# Shaping a minibinder for a DUF1573 protein

The target is a DUF1573 domain-containing protein from Flavobacteriales. Its binding site combines a largely hydrophobic N-terminal helix, a stretch mixing acidic and nonpolar residues, and a patch of strands and loops.

Target sequence: MKKLFIGILSLAMITSCTFSDQGNNGDEITVEDIDPENPPVITFDNPDFDFGEVAVGAVVEHEFKFTNTGTGNLIIHDAKPSCGCTALKNWPKGAIKPGEGGSIPIEFTPSHSGEVTKTVSVITNCSPSVLKLQIKGNVIGG

The binder has 64 residues, forming two helices joined by a loop.

Starting sequence: HSEEEEEELEEEFEEIMSGFFRELIKILKELRKKGKLKKVLALDVMKFYFAFREIMREEFLENQ

This is the structural model for those sequences.
């Protein structure tokens, strides 16, 4: 079973991925640029953002700043908000070299009053592969 | 399952999948070195890996 899985996955990966995704937004890094023995480490200046108090319907903007503090290339695969009221998809799409940084900008628009706690799951080639950022504050209704 | 059991299962799953990802990269690099593959984009590998990881996560948790 393991040998069959590995064979099927390798074949499907080769035929499907290398051919169908050519030419996407500056995504020039290849598998040669990943060193499994030297993993990246994504380190955020502050993974917790407290927006204080805002009114319902306000637009709250914030940038979660990070640095690759590891020894390998960092790739951010996705950033997934806990609800549709959060997140922008303009984080760095290429390799982030050791010592380099970037940001994950978010936009939060509350629709209900009360205490808010939302998360953004950042999915990378780190271990662990999922890191959670937090957005919290109080929303006052009208 | 208890909250502690779910955390232990999630940690075990992450360890297994991290190992799988490392071996996947090694195999792909070996095939590239031997000239058996054309260009393999890193983001394509990650797309495949995370799609597969999600399927395996559901199977892993359902069998506990």
């Amino acid at each position: 079973m393991k040998k069959l899985f590995i064979g099927i996955l390798s074949l499907a990966m080769i035929t499907s991925c290398t051919f169908s995704d050519q030419g996407n937004n500056g995504d020039e890094i290849t598998v040669e640029d990943i060193d499994p023995e030297n993993p990246p480490v994504i380190t955020f200046d502050n993974p917790d953002f407290d927006f204080g108090e805002v009114a319902v319907g306000a637009v709250v903007e914030h940038e979660f700043k990070f640095t690759n503090t590891g020894t390998g290339n960092l790739i951010i695969h996705d950033a997934k908000p806990s609800c549709g009221c959060t997140a922008l998809k303009n984080w760095p799409k290429g390799a982030i070299k050791p010592g380099e940084g970037g940001s994950i900008p978010i936009e939060f628009t509350p629709s209900h009053s009360g205490e808010v706690t939302k998360t953004v799951s950042v999915i990378t080639n780190c271990s662990p592969s999922v890191l959670k950022l937090q957005i919290k504050g109080n929303v006052i209704g009208g | 399952h208890s909250e502690e059991e779910e955390e232990e299962l999630e940690e075990e799953f992450e360890e297994i999948m991290s190992g799988f990802f490392r071996e996947l990269i090694k195999i792909l690099k070996e095939l590239r070195k031997k000239g058996k593959l054309k260009k393999v984009l890193a983001l394509d590998v990650m797309k495949f890996y995370f799609a597969f990881r999600e399927i395996m996560r559901e199977e892993f948790l359902e069998n506990q």

All structures here are computer models, and every effect on binding is predicted from them rather than measured. Each design is made from, and compared with, the best so far, called the reference.

## The helices and their linking loop

What happens with Glu14Ile, in the binder's first helix? The glutamate rests against target Pro128 and hydrogen-bonds to target Ser129, including its backbone. The design ranks worse, and the start remains the reference. The model cannot place the mutant reliably, perhaps because an isoleucine side chain cannot supply those hydrogen bonds.

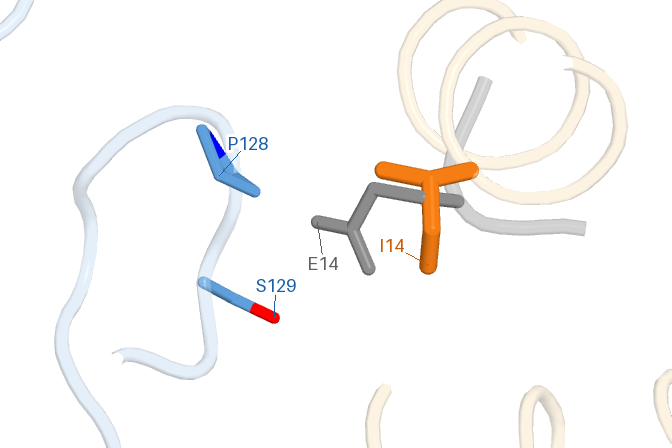
Glu14Ile is shown near target Pro128 and Ser129, with the old side chain gray, the new one orange and target residues blue. Throughout, dashed lines are the polar contacts of just the one model drawn; the description keeps to bonds found in a majority of the models.

How about Leu41Asn in the loop, with Leu43Tyr, Asp44Glu and Phe48Tyr in the second helix? Binder Leu43 meets target Ile75 and Phe48 meets target Leu9, while the other two only graze the target. The ranking hardly moves, so the reference stays. Tyr43 keeps target Ile75, adds Ile29 and Gly94, and hydrogen-bonds to the Gly94 backbone. However, Tyr48 loses its contact and binder Ile25 leaves target Val31, so gains and losses may cancel.

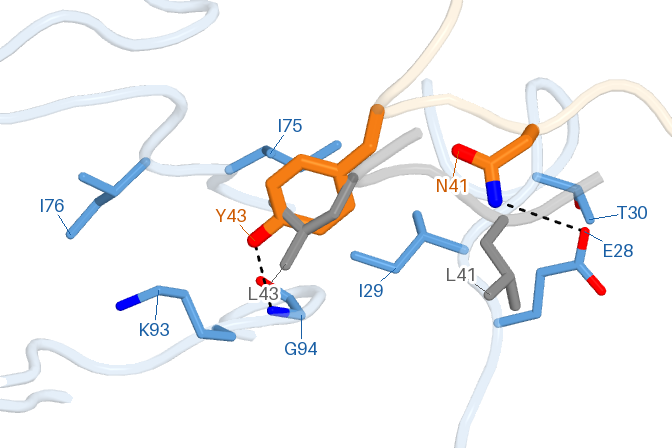
Leu43Tyr and Leu41Asn appear with target residues including Ile29, Thr30, Ile75 and Gly94.

What if Leu43Tyr comes with Ile25Val, Asp44Val and Phe50Thr? Binder Ile25, in the first helix, lies against target Val31, Ile34 and Pro36, and Phe50, in the second, against target His77, Ile123 and Ser129. Leu43 touches target Ile75, and Asp44 skims target Cys17. This design ranks far worse and is dropped. No dependable arrangement emerges. Shrinking two interface side chains plausibly leaves gaps, though no single mutation can be blamed.

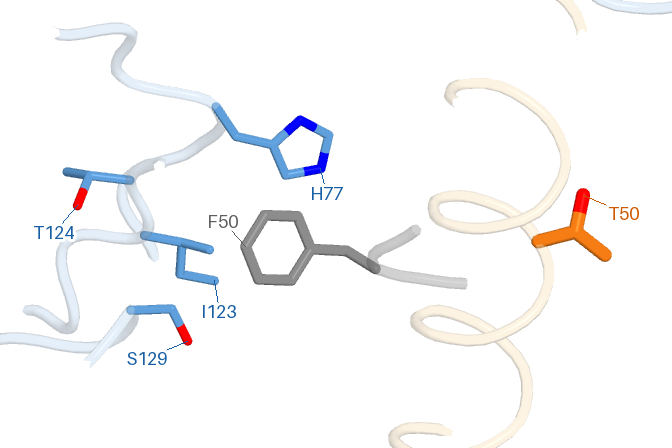
Phe50Thr is laid onto the earlier design's pose beside target His77, Ile123, Thr124 and Ser129.

What do Phe20Tyr and Leu43His do together? Binder Phe20, in the first helix, has no lasting partner, and Leu43 still sits on target Ile75. The pair ranks better and becomes the reference. Tyr20 reaches target Lys2 and Phe5, while His43 leans on target His77 and hydrogen-bonds to it. Binder Leu24, Ile27 and Phe48 gain target Leu9, Ile6 and Ala12 respectively, although binder Lys47 loses His77. Closer engagement of the target's N-terminal helix and the new polar contact may both help, but the mutations are not tested separately.

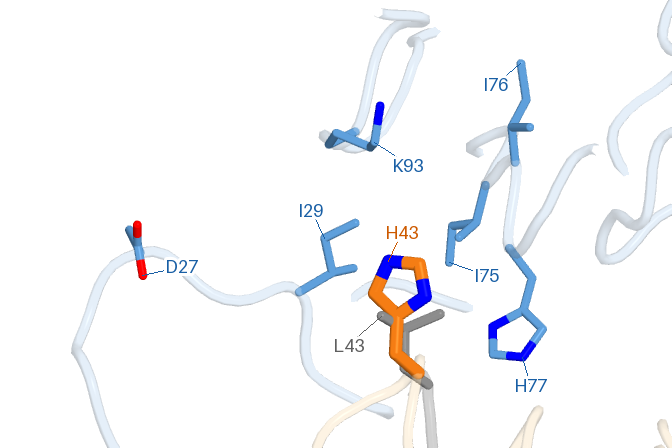
Leu43His is drawn with target residues including Ile29, Ile75, His77 and Lys93.

Where does Val40Tyr lead? This loop valine nestles against target Val31, and their backbones share a hydrogen bond. By the model, the mutant is far less likely to bind, so valine stays. Tyr40 retains the backbone bond, but trades side-chain packing on Val31 for target Met13 and Cys17, plus a hydrogen bond to the backbone of target Ile14. The ring is probably too large for the valine's place, and its new contacts do not seem to compensate.

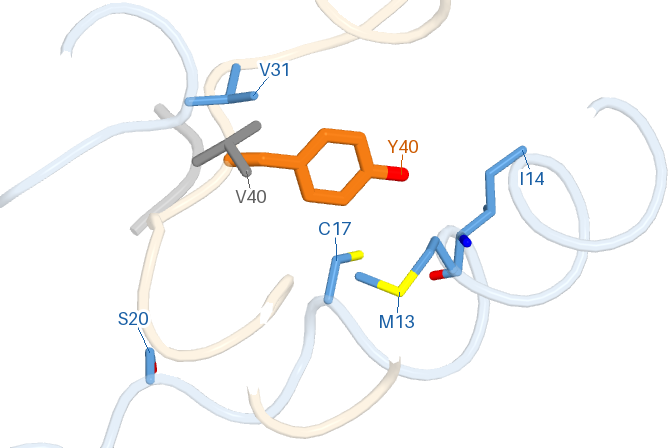
Val40Tyr is shown among target Met13, Ile14, Cys17, Ser20 and Val31.

## Around the end of the first helix

What follows from Lys34Gln, late in the first helix, and Lys38Gly, in the loop? Neither lysine holds a contact with the target. The design ranks about level with the reference and is not kept. The replacements are equally unengaged, which probably explains the result. A hydrogen bond appears between binder Arg53 and target Ser129 without evident benefit.

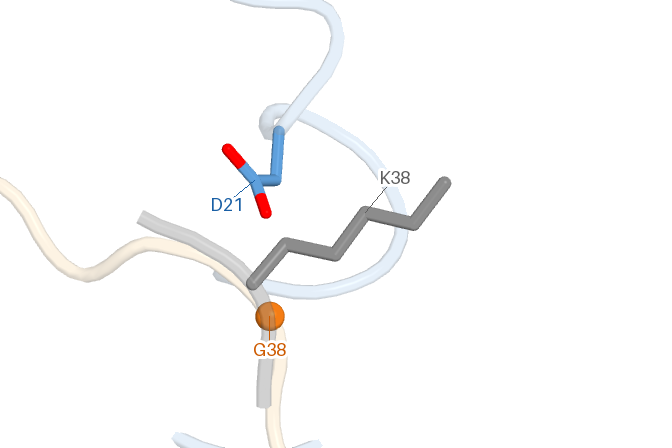
Lys38Gly is pictured with target Asp21.

And Lys29Leu? This first-helix lysine touches target Val31 and hydrogen-bonds to the backbone of target Ile34. The model finds the mutant more likely to bind, making it the new reference. Leu29 gives up the hydrogen bond and settles against target Val31, Glu32 and Pro36. The valine and proline offer a nonpolar surface that probably suits leucine better than a charged side chain. Binder Arg53 again bonds to target Ser129, but that brings no gain in the preceding design.

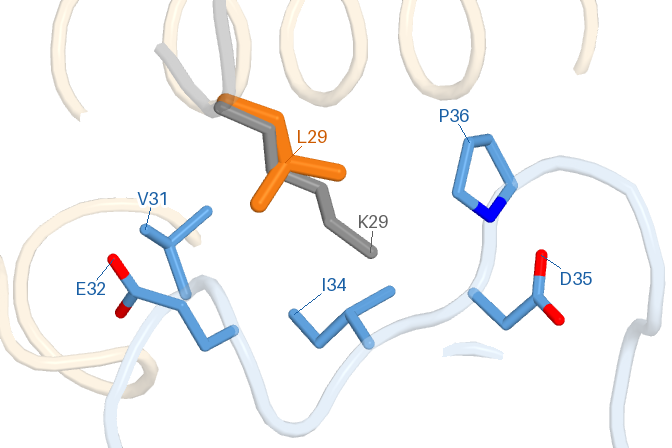
Lys29Leu appears beside target Val31, Glu32, Ile34, Asp35 and Pro36.

How do Leu24Val, Ile27Glu, Lys39Gln and Glu59Arg fare? Binder Lys39, in the loop, lies along target Glu28 and Thr30 and forms a salt bridge with Glu28. Ile27 brushes the target's N-terminal helix, while Leu24 and Glu59 have no persistent contact in this reference. The combination ranks worse and is set aside. Gln39 keeps only Thr30, although Val24 meets target Ile6 and Leu9, and binder Glu23 and Glu27 also reach Ile6. The lost salt bridge could be responsible, as could extra charge beside a hydrophobic helix.

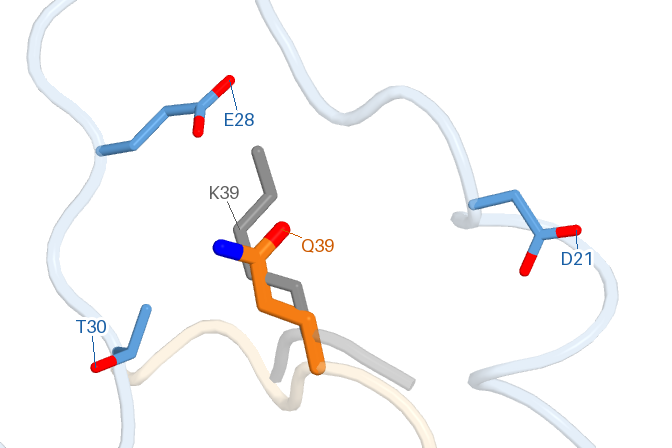
Lys39Gln is drawn with target Asp21, Glu28 and Thr30.

What comes of Glu23Lys and Leu37Ile? Binder Glu23, in the first helix, has no regular partner, and loop residue Leu37 just reaches target Met13. The ranking is essentially unchanged, and the reference stands. Neither new residue engages the target, suggesting that even a charge reversal matters little at this edge of the interface.

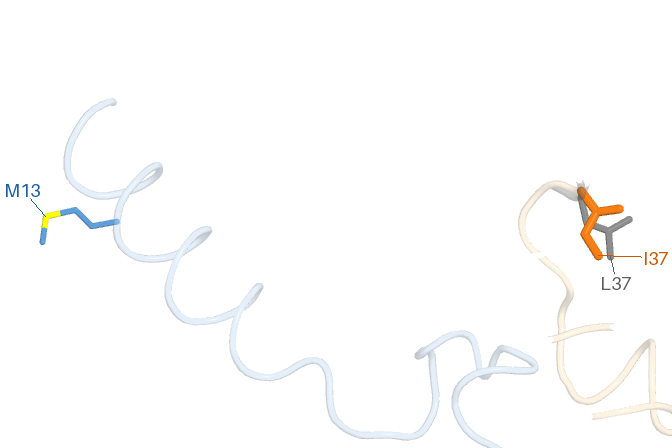
Leu37Ile is shown with target Met13.

What does Lys38Gly do alone? In the current reference, this binder lysine makes only glancing contact with target Ser20. The two designs rank about equally, so lysine remains. Gly38 has no stable contact, and binder Arg32 stops packing against target Glu32. The side chain at position 38 appears to contribute little.

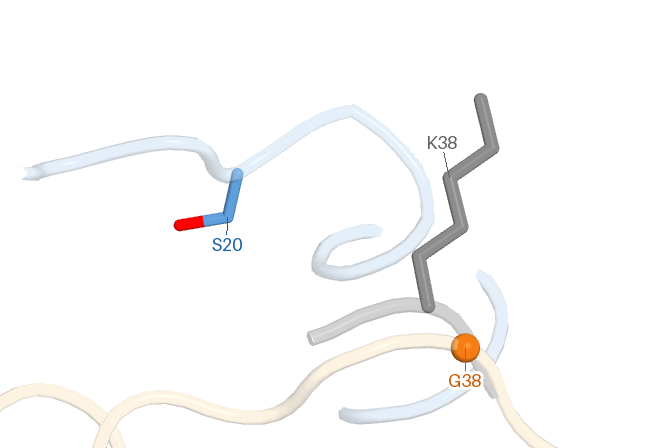
Lys38Gly appears with target Ser20.

## Across both helical faces

What should we expect from Tyr20Gln, Leu29Tyr, Lys38Gln and Phe52Ala? Binder Tyr20 covers target Met1, Lys2 and Phe5, and Phe52, in the second helix, also meets Phe5. Leu29 sits on target Val31, Glu32 and Pro36, while Lys38 grazes target Ser20. The design ranks far worse and is discarded. Its position on the target becomes uncertain. Removing two aromatic partners of Phe5 may be costly, and tyrosine may crowd position 29, but these effects cannot be separated.

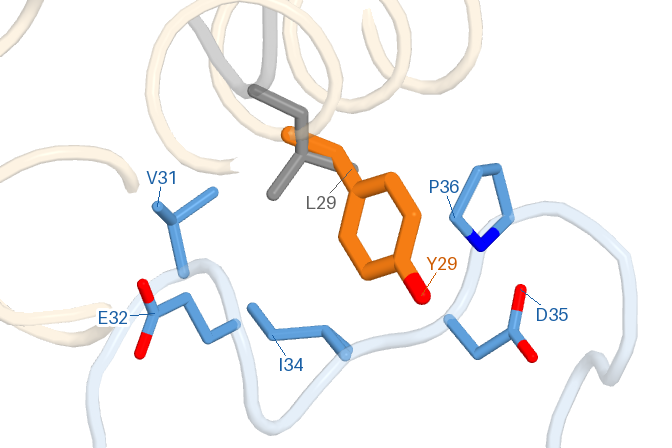
Leu29Tyr is pictured with target Val31, Glu32, Ile34, Asp35 and Pro36.

How does the binder respond to Lys26Glu, Val45Gly, Met46Leu and Glu59Asp? Its Lys26 touches target Pro36 and forms a salt bridge with target Glu37. In the second helix, Met46 fits among target Ile75, His77, Thr124 and Asn125, whereas Val45 and Glu59 lack steady partners. Binding is far less likely, by the model, and the reference holds. With no trustworthy complex to inspect, the possible causes include repulsion from Glu37, a helix loosened by glycine, and a branched leucine fitting poorly where flexible methionine lies.

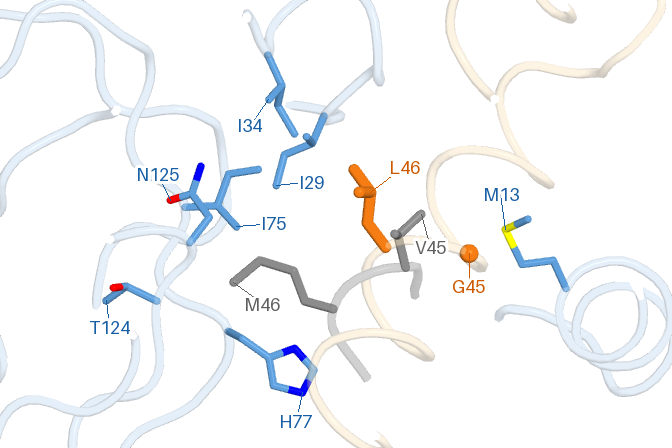
Met46Leu and Val45Gly are shown with target residues including Met13, Ile75, His77, Thr124 and Asn125.

What about Lys38Gly with Phe50His, Arg53Tyr and Glu62Ala in the second helix? Binder Phe50 contacts target His77, Ile123 and Ser129, and Arg53 hydrogen-bonds to Ser129. Lys38 skims target Ser20, and Glu62 is unengaged. This design ranks better, and all four mutations pass into the reference. His50 keeps only Ile123, Tyr53 lightly brushes target Ser129 and Val130, and Gly38 and Ala62 have no partners. Binder Glu23 and Ile27 gain target Ile6 and Ser10 respectively, while Arg32 loses its packing against target Glu32. These contacts do not readily explain the gain. Since Lys38Gly alone is neutral, something among the other three mutations probably contributes.

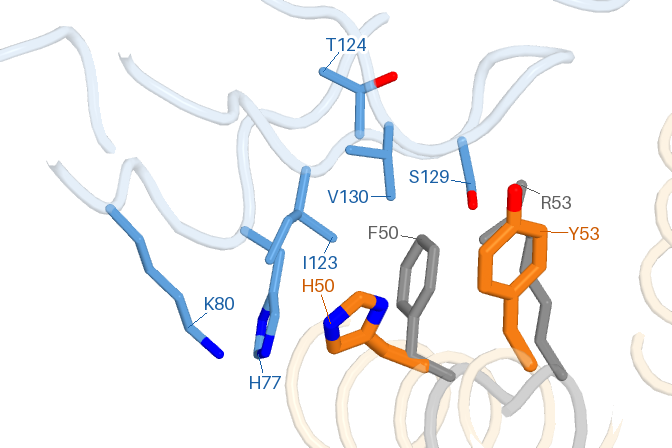
Phe50His and Arg53Tyr appear with target His77, Lys80, Ile123, Thr124, Ser129 and Val130.

What happens when Tyr20Phe and Leu29Lys restore two starting residues? Binder Tyr20 now touches target Lys2, Phe5 and Ile6, and Leu29 touches target Val31, Glu32 and Pro36. The result ranks worse, so tyrosine and leucine stay. Phe20 holds only Phe5, and Lys29 regains its bond to the backbone of target Ile34 but loses Pro36. Binder Ile27 and Leu31 also lose target Ser10 and Ile14. Broader packing seems to be worth more here than that hydrogen bond.

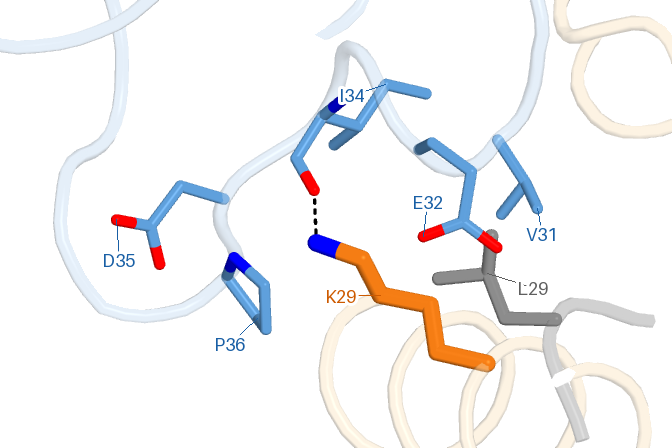
Leu29Lys is drawn beside target Val31, Glu32, Ile34, Asp35 and Pro36.

## Where the loop meets the second helix

What is the effect of Lys34Gln with Leu41Pro? Binder Lys34 has no consistent contact, while Leu41 rests on target Gln22 and Glu28. The design ranks much the same and is not adopted. Pro41 only grazes target Ile29, Thr30 and Val31. Binder His43 gains target Ile29 and a hydrogen bond to the backbone of target Lys93, and binder Val45 swaps target Met13 for Val31. These adjustments may offset the loss of the leucine.

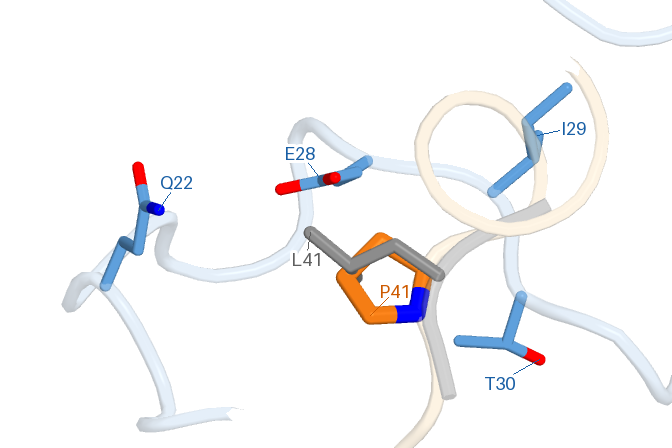
Leu41Pro is shown with target Gln22, Glu28, Ile29 and Thr30.

Where do Arg22Ile, Lys39Tyr, Ala42Leu and Met56Tyr take the design? Binder Arg22 leans on target Pro36, Lys39 pairs with target Glu28 and touches Thr30, and Met56 brushes target Phe5. Ala42 tucks against target Ile29, Thr30 and Ile34, sharing a backbone hydrogen bond with Ile29. The model ranks this design far worse, leaving the reference in place. Leu42 keeps the alanine's contacts and adds target Ile75, which binder Met46 loses. Tyr39 trades the salt bridge for a hydrogen bond to target Asn24, Ile22 scarcely reaches Pro36, and Tyr56 finds no partner. Binder Phe21 and Ile27 also lose target Ile34 and Ser10. Crowding at position 42 and the missing salt bridge are both plausible causes.

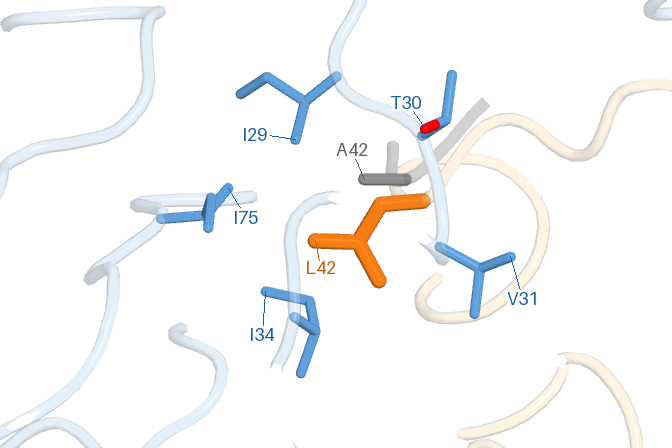
Ala42Leu appears among target Ile29, Thr30, Val31, Ile34 and Ile75.

## The whole interface

The best design carries Phe20Tyr, Lys29Leu, Lys38Gly, Leu43His, Phe50His, Arg53Tyr and Glu62Ala. It ranks far better than the start, and its interface is predicted with confidence.

Final sequence: HSEEEEEELEEEFEEIMSGYFRELIKILLELRKKGKLGKVLAHDVMKFYHAFYEIMREEFLANQ

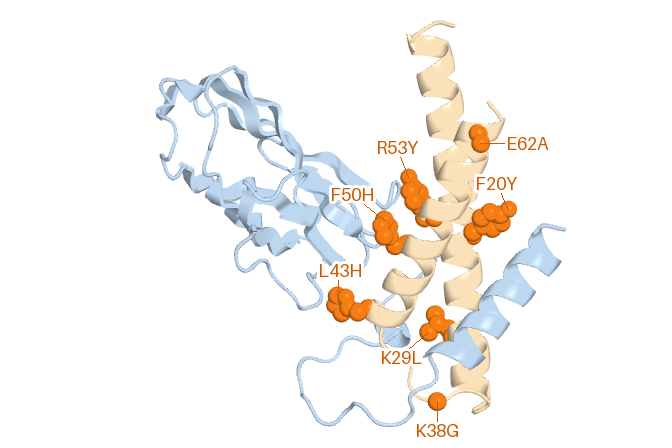
The final complex has the target in pale blue and the binder in pale orange, with side chains that differ from the start as orange spheres.

What does this target want from a binder? The predictions favor aliphatic side chains over target Val31, Ile34 and Pro36, supplied by binder Ile25, Leu28, Leu29 and Val40. Single mutations support leucine over lysine at 29 and valine over tyrosine at 40. Binder Val40 and Ala42 also form backbone hydrogen bonds to this stretch, while Lys26, Arg32 and Lys39 pair with target Glu37, Glu32 and Glu28 respectively.

Along the target's N-terminal helix, the favored design presents aromatic Tyr20, Phe48 and Phe52. Against the strands and loops, it uses a hydrogen-bonding His43, a flexible Met46, His50, and Glu14, which is preferred to isoleucine. Apart from Glu14, support for these choices comes from modelled contacts and grouped mutations, so it is less certain.

The predictions argue against a bulky ring at binder position 40 and, more tentatively, against enlarging Ala42, trimming the side chains at 20, 25, 50 and 52, or removing the positive charges at 26 and 39. The substitutions tried at binder positions 23, 34, 37 and 41, and glycine at 38, appear to matter little. Added contacts alone do not ensure a better ranking, especially when established packing is lost in exchange.